Nanobody substitutions against nitrogen regulatory protein P-II

The target is nitrogen regulatory protein P-II: MHHRKRIEIVVERVRADDVTDLLDRLGATGWTILPVLSGRGRRGVRLGGDLSGVLDNVVIVCIASEAVTARVLDASDELLGARPAIVSITDCTVLRADHF

The starting nanobody, numbered sequentially like the target, is: EVQLVESGGGLVQAGGSLRLFCAASGFTFDEYLIAWLRQAPGKRREWVADISTSGEIDYADSVKDRFTISRDNAKNTVSLQMNSLKPEDTAIYFCARYYLGPTIILTEPSPENYYWGQGTQVTVSS

A model of the two together, with the target as the first chain:
């Protein structure tokens, strides 16, 4: 049983490549991009999968070491600066430590 | 009041050694990842070494096998032993702490989750 961090980043789809490039540079060993079907926030309901697809959000999931997680916090200005994003970080346990 | 105070910097000839220390106070030391970062003139701040809450260690490739980080939770200190120093190691070295959990949610930039000390100068002469 091995302790890691689960990092979830909700961003606009157009930013996804910039975020995954950043995660790679910070030493993340992997990530997964999940589509968002719909969501609600303070500024109203957003629907994924509209005809344009341009306004869709995605969730980027990354299981990371404490070291990589600290680097993500250090880069929070880049992640959260000019555009809406949500970064959440929680504890998790992984069965195979050699991949994380 | 949260404090990280670096010490042990100075002038040393290439090939020499220095040991940096970071003394922490004002927070629960063993709950934080501690890192050493450095910044040379005209360059961006660079991660050098870090040691996690569980004692896992990571080094930048440029210092691997030459630098050793360690922490003493009983004394609230972290050290960086620097051997085989090169002129390119010349920089201000900062001790930093990072709070990593159990849960963090950010919707805007929030530097409250991390803190740097004032730094200590290391100069390596040829």
């Amino acid at each position: 049983m091995h302790h890691r961090k689960r990092i979830e980043i909700v961003v606009e789809r157009v930013r996804a490549d910039d975020v995954t490039d950043l995660l790679d540079r910070l030493g993340a060993t992997g990530w997964t991009i999940l589509p968002v079907l719909s969501g609600r926030g303070r500024r109203g309901v957003r629907l994924g999968g509209d005809l344009s697809g341009v306004l869709d959000n995605v969730v980027i999931v990354c299981i990371a070491s404490e070291a990589v997680t600290a680097r993500v916090l250090d880069a929070s200005d880049e992640l959260l600066g000019a555009r809406p994003a949500i970064v959440s970080i929680t504890d998790c346990t992984v069965l195979r430590a050699d991949h994380f | 009041e949260v404090q990280l105070v670096e010490s042990g910097g100075g002038l040393v000839q290439a090939g020499g050694s220095l040991r940096l220390f970071c003394a922490a106070s004002g927070f629960t030391f063993d709950e934080y990842l501690i890192a050493w970062l450095r910044q040379a003139p005209g360059k961006r701040r660079e991660w050098v070494a870090d040691i996690s809450t569980s004692g896992e260690i990571d080094y930048a490739d440029s210092v691997k096998d030459r630098f050793t980080i360690s922490r003493d939770n009983a004394k609230n200190t972290v050290s960086l032993q620097m051997n085989s120093l090169k002129p390119e190691d010349t920089a201000i070295y900062f001790c930093a702490r990072y709070y990593l959990g159990p849960t963090i949610i950010l919707t805007e930039p929030s530097p409250e989750n991390y803190y740097w000390g004032q730094g200590t100068q290391v100069t390596v002469s040829s």

Every structure and every change in binding described here is predicted, not measured.

Round 1. L100R/T103W puts two large side chains into the nanobody's CDR3. L100 lies against target E66, T69 and A70, with a backbone hydrogen bond to K5, while T103 only grazes target I89 and T90. The pair is predicted to destabilize the complex severely, and the starting design remains the incumbent. No reliable pose emerges, though arginine may be a poor neighbour for the target's positive K5.

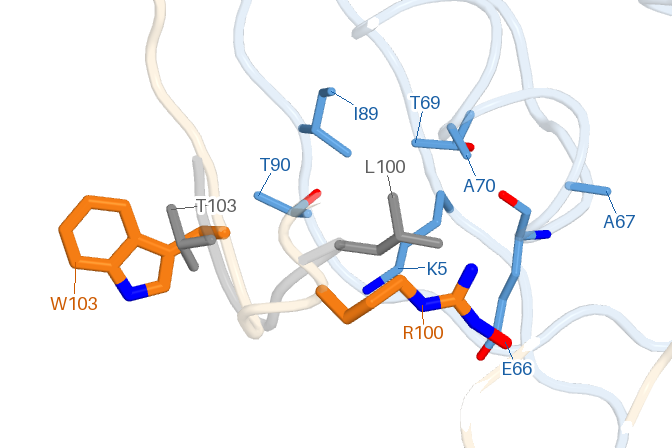
L100R/T103W, with old side chains in gray, new ones in orange, and target residues including K5, E66 and I89 in blue. Dashes in these pictures mark polar contacts in a single prediction; a bond that most other predictions lack is treated as absent in the text.

Round 2. Y98G/Y99D removes two CDR3 rings. Y98 rests on target A70 and D74 and hydrogen-bonds to the latter; Y99 just brushes target L73. The variant scores below the incumbent. It cannot be placed with confidence, but glycine presumably leaves part of the target helix uncovered.

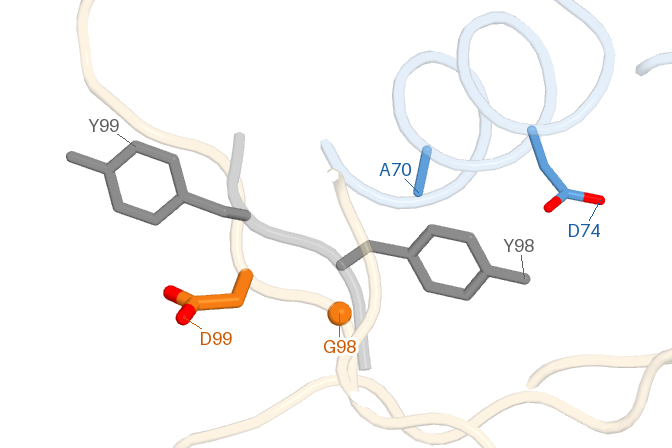
Y98G/Y99D beside target A70 and D74.

Round 3. In D50N/L100W/I104T/P109R, L100 changes along with D50, which forms a salt bridge to target R71, and P109, which sits on target D77 and L80. I104 touches target L73 and pairs its backbone with that of I89. The modelled interface deteriorates sharply, leaving no dependable pose. A lost charge pair and crowding at position 100 are both plausible causes.

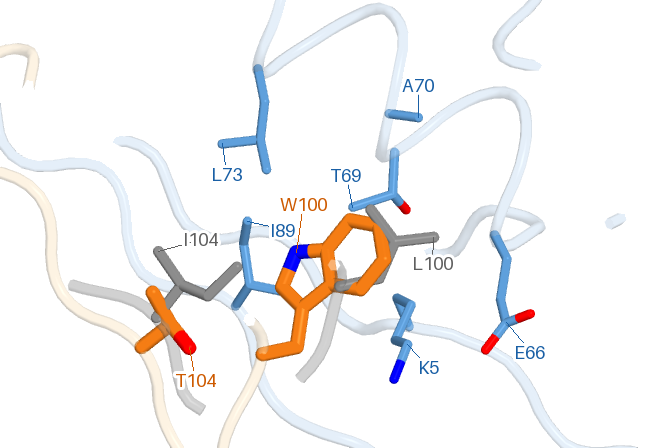
L100W and I104T near target K5, E66, L73 and I89.

Round 4. S52R/L106F/T107I/E108A spans CDR2 and CDR3. S52 contacts target E66, and L106 lies on target L80 while pairing backbones with V87. T107 meets target I86, and E108 skims target L80. By the model, this variant is far less likely to bind. Its placement is uncertain; phenylalanine might be too bulky to preserve the backbone pairing.

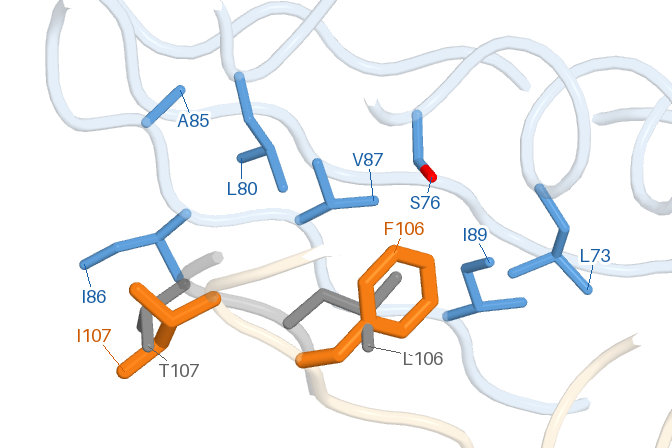
L106F and T107I among target L80, I86 and V87.

Round 5. L33H/T103Y/I104L/P109A alters CDR1, where L33 leans on target E66 and A70. It also replaces the lightly engaged T103, I104 on target L73, and P109 on target D77 and L80. The set is predicted to impair binding greatly. Without a trustworthy structure, the disturbance of several nonpolar contacts is only a candidate explanation.

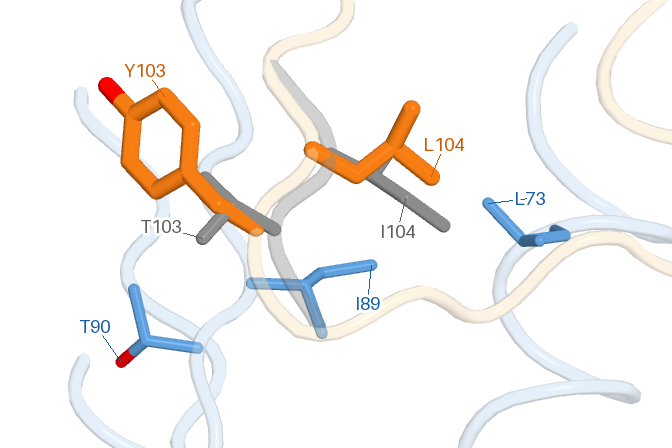
I104L and T103Y with target L73, I89 and T90.

Round 6. I104V/Y114K changes two CDR3 residues that both rest on target L73. The modelled interface improves, and this becomes the incumbent. V104 keeps the backbone bond to target I89 and now also nestles against that residue. K114 contacts target D74, hydrogen-bonds to its backbone and forms a salt bridge with D77. CDR2 adjusts too: T53 lets go of target E66, S52 hydrogen-bonds to it, and D50 and D58 settle against target A67. Lysine seems well matched to the acidic patch, although either substitution could account for the gain.

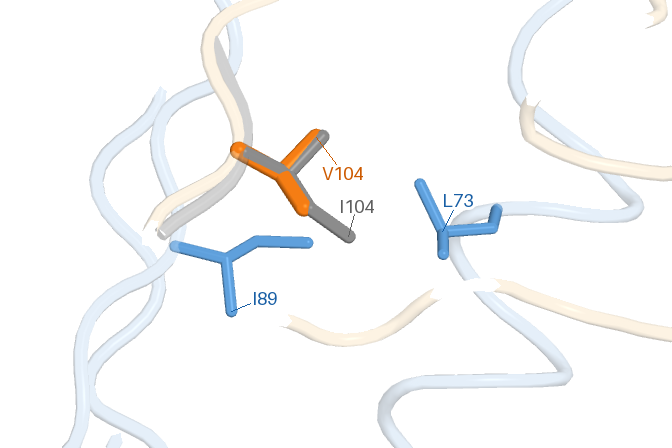
I104V with target L73 and I89.

Round 7. D50V/L100E removes one acid and introduces another. D50 now lies against target A67, while L100 covers target E66, T69, A70 and L73. The result scores far below the incumbent. V50 retains the A67 contact, but E100 loses the backbone bond to target K5 and most of leucine's packing. Its carboxylate sits close to target E66, making repulsion a likely contributor.

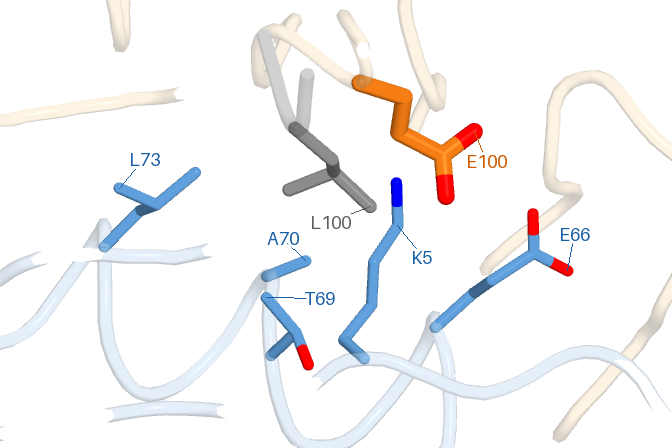
L100E near target K5, E66, T69, A70 and L73.

Round 8. P102A/K114E replaces the proline whose backbone pairs with target D91 and the lysine engaging target D74 and D77. Strong destabilization of the complex is predicted. The geometry is unresolved, but glutamate would be expected to turn attraction to those aspartates into repulsion, and alanine may loosen the loop.

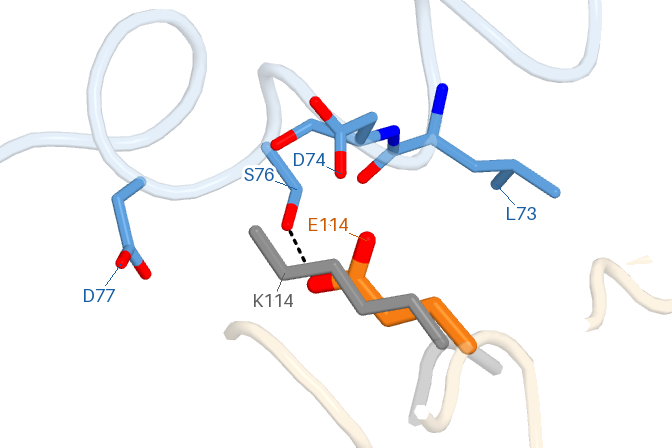
K114E beside target D74 and D77.

Round 9. I34M/V104I/T107V/K114R makes fairly conservative changes. I34 has no persistent target contact, V104 sits on target I89, T107 grazes target L80, A85 and I86, and K114 bridges to target D77. The modelled interface deteriorates badly, with no credible pose to explain why. The starting design accommodates I104, so suspicion falls more on the other substitutions or their combination.

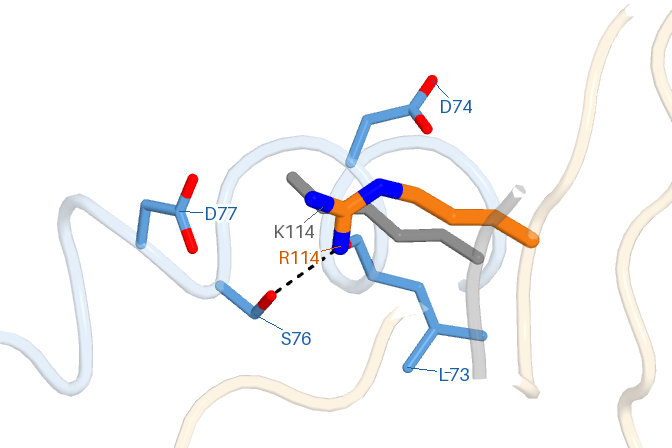
K114R with target L73, D74, S76 and D77.

Round 10. I34M/L100M places methionine both at noncontacting position 34 and at the leucine covering target E66, T69, A70 and L73. The pair is predicted to stabilize the complex and is carried forward. M34 still makes no lasting contact. M100 keeps the backbone bond to target K5 and trades packing on L73 for packing on K5. T53 regains target E66, while the CDR2 contacts gained in round 6 disappear. A flexible, uncharged chain may fit better between the target's helix and strand, though M34 could help indirectly.

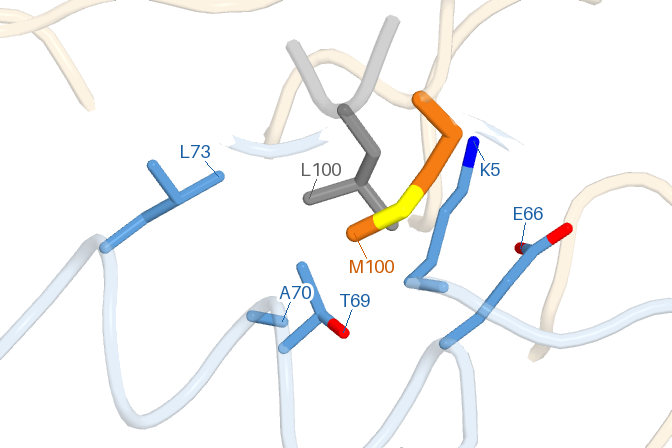
L100M among target K5, E66, T69, A70 and L73.

Round 11. D50Q/Y98W/V104H/P109Y enlarges four interface residues. D50 again pairs with target R71, Y98 covers target A70, L73 and D74, V104 meets target I89, and P109 touches target D77 and L80. Predicted binding is heavily impaired. No convincing arrangement is found, perhaps because these sites have little spare room and the salt bridge is removed.

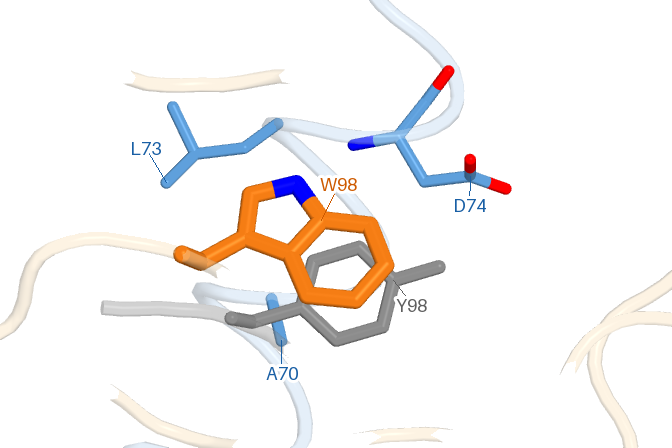
Y98W against target A70, L73 and D74.

Round 12. Y98I/M100R/G101Q/L106F runs along CDR3. Y98 and M100 lie on the target helix around A70, the backbones of M100 and G101 bond to target K5, and L106 engages target L80 and V87. The model finds binding much less likely and settles on no pose. R100 and F106 each recur from earlier unfavourable sets, which is suggestive but isolates neither.

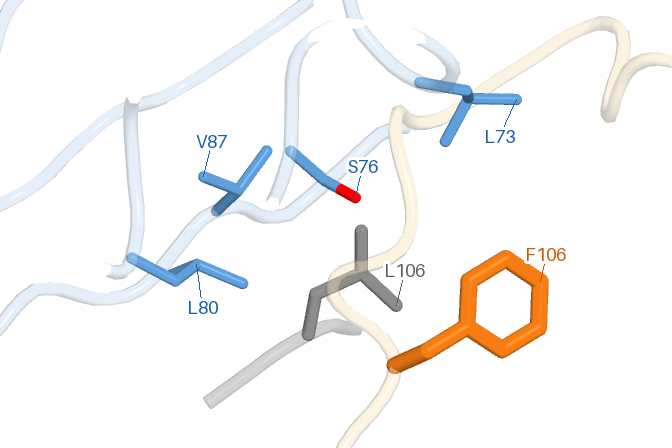
L106F, overlaid on the incumbent's pose, near target L73, S76, L80 and V87.

Round 13. M100T/V104M/T107L/E108I shortens the methionine spanning target K5 and the helix, and lengthens the valine on target I89. T107 contacts target I86, while E108 hardly reaches target L80. This combination scores far below the incumbent. Its contacts cannot be assigned, but threonine may lack the reach needed at position 100.

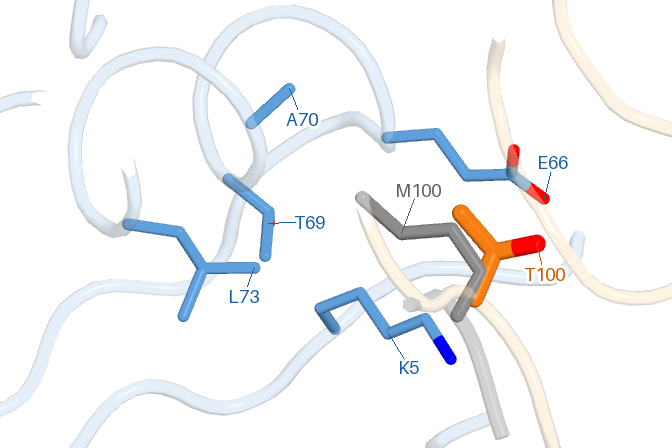
M100T, superposed on the incumbent's pose, with target K5, E66, T69 and A70.

Round 14. L33N/S52Y/D58Y/I105P replaces L33 and S52, both on target E66. It also changes D58, lightly touching target A67 and R71, and I105, skimming target I86 through S88. The complex is predicted to be greatly destabilized, and its structure is uncertain. Proline could distort the stretch that pairs with the target strand, or the tyrosines could crowd the helix.

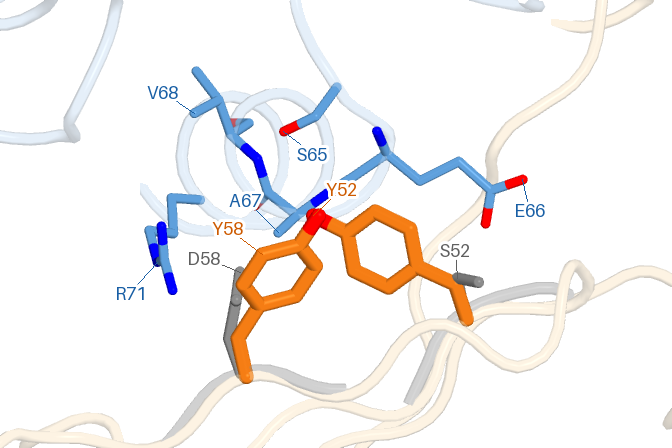
D58Y and S52Y, laid onto the incumbent's pose, near target E66, A67 and R71.

Round 15. I57L/D58S/Y98F/E108R includes the tyrosine that covers target A70, L73 and D74 and hydrogen-bonds to D74. I57 has no consistent contact, D58 brushes target A67 and R71, and E108 grazes target L80. The variant scores above the incumbent and replaces it. F98 preserves the ring's packing, so the hydroxyl appears dispensable, and the other three remain peripheral. The contacts do not explain the gain; reduced negative charge near an acidic surface is one possibility.

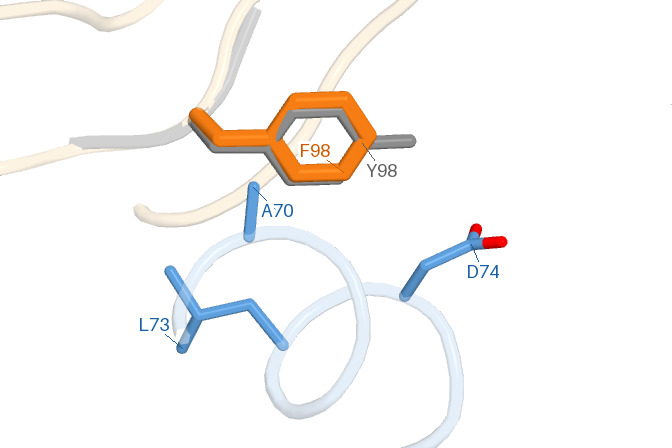
Y98F against target A70, L73 and D74.

Round 16. D50E/F98H/I105L/N113D lengthens the acid paired with target R71 and makes the ring on target A70, L73 and D74 more polar. I105 only skims the target strand, and N113 scarcely meets target L73. The modelled interface deteriorates steeply. With no firm pose, one can only suggest that histidine packs less well or that the added charge is unwelcome near target D74.

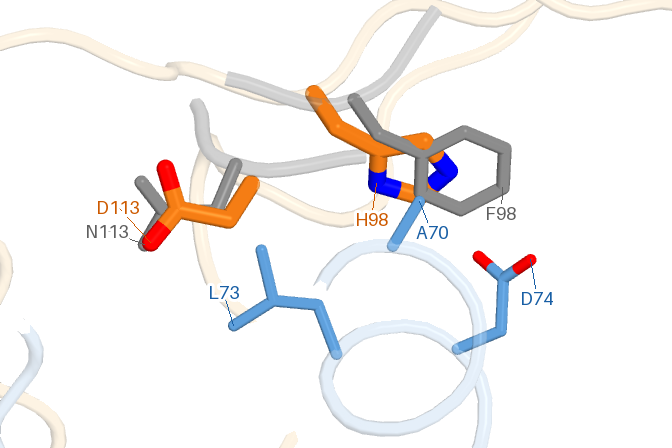
F98H and N113D with target A70, L73 and D74.

Round 17. Y99M/M100E/V104K/N113L puts charges at M100, which contacts target K5, E66, T69 and A70, and at V104, on target I89. Y99 and N113 both graze target L73. Binding becomes far less likely by the model. The pose is unreliable, but E100 may again repel target E66, as suspected in round 7.

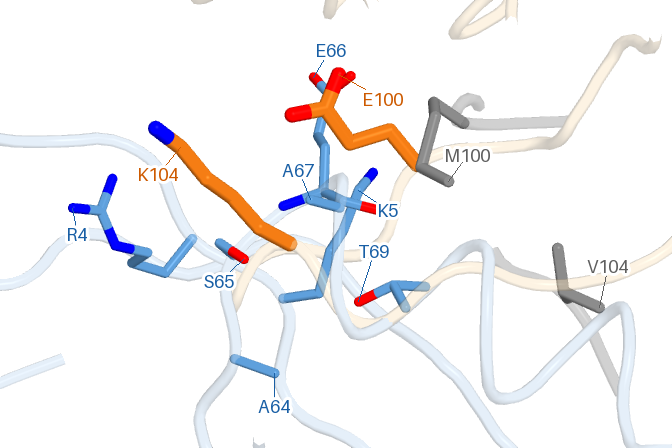
M100E and V104K, overlaid on the incumbent's pose, with target R4, K5, E66 and T69.

Round 18. M100L/R108A restores leucine where methionine spans target K5 and the helix, and trims an arginine that just reaches target L80. The pair is predicted to impair binding severely, so the incumbent stands. L100 keeps its backbone bond to target K5 but shifts its packing from K5 to L73, and A108 stays marginal. T53 loses target E66, while D50 gains a contact with target A67 and S58 a hydrogen bond to target R71. This largely reverses round 10 and suggests a preference for methionine, although losing the positive charge may also matter.

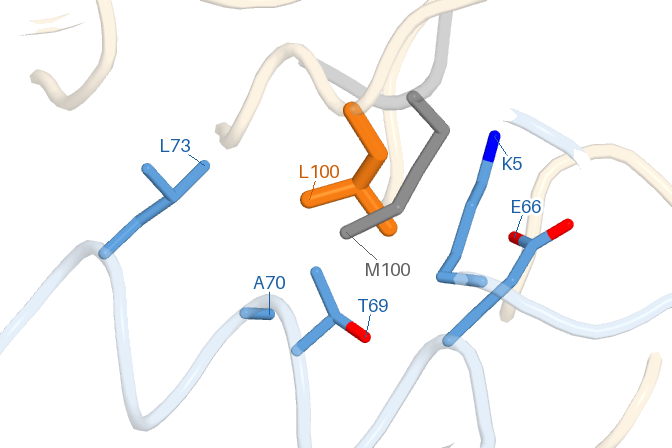
M100L among target K5, E66, T69, A70 and L73.

The best design is that of round 15, which carries I34M/I57L/D58S/Y98F/L100M/I104V/E108R/Y114K. It scores far above the start, and its interface is modelled with confidence.

Its sequence is: EVQLVESGGGLVQAGGSLRLFCAASGFTFDEYLMAWLRQAPGKRREWVADISTSGELSYADSVKDRFTISRDNAKNTVSLQMNSLKPEDTAIYFCARFYMGPTVILTRPSPENKYWGQGTQVTVSS

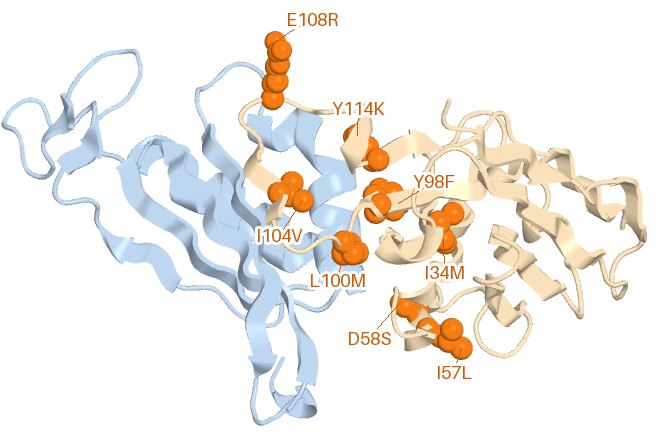
The final complex, with the target in pale blue, the nanobody in pale orange, and side chains that differ from the start as orange spheres.

The predictions favor a CDR3 that pairs with the target's strand while covering the neighbouring helix. Nanobody P102, V104 and L106 make backbone bonds to target D91, I89 and V87, respectively, and M100 and G101 hold target K5 through their backbones. The preferred side chains are mostly nonpolar: a compact valine at 104, leucine at 106 and proline at 109 over target L80, a phenyl ring at 98, and a flexible methionine at 100. Nanobody L33 and framework W47 extend the cover around target A70.

Around this core, the model favors complementary polar groups: nanobody D50 opposite target R71, T53 at target E66, and framework R45 and CDR3 K114 at target D74 and D77. It disfavors variants with a charge at position 100, an acid at 114, or extra bulk at 52 or along the paired stretch of CDR3. Because every round combines substitutions, these preferences for individual positions remain inferences.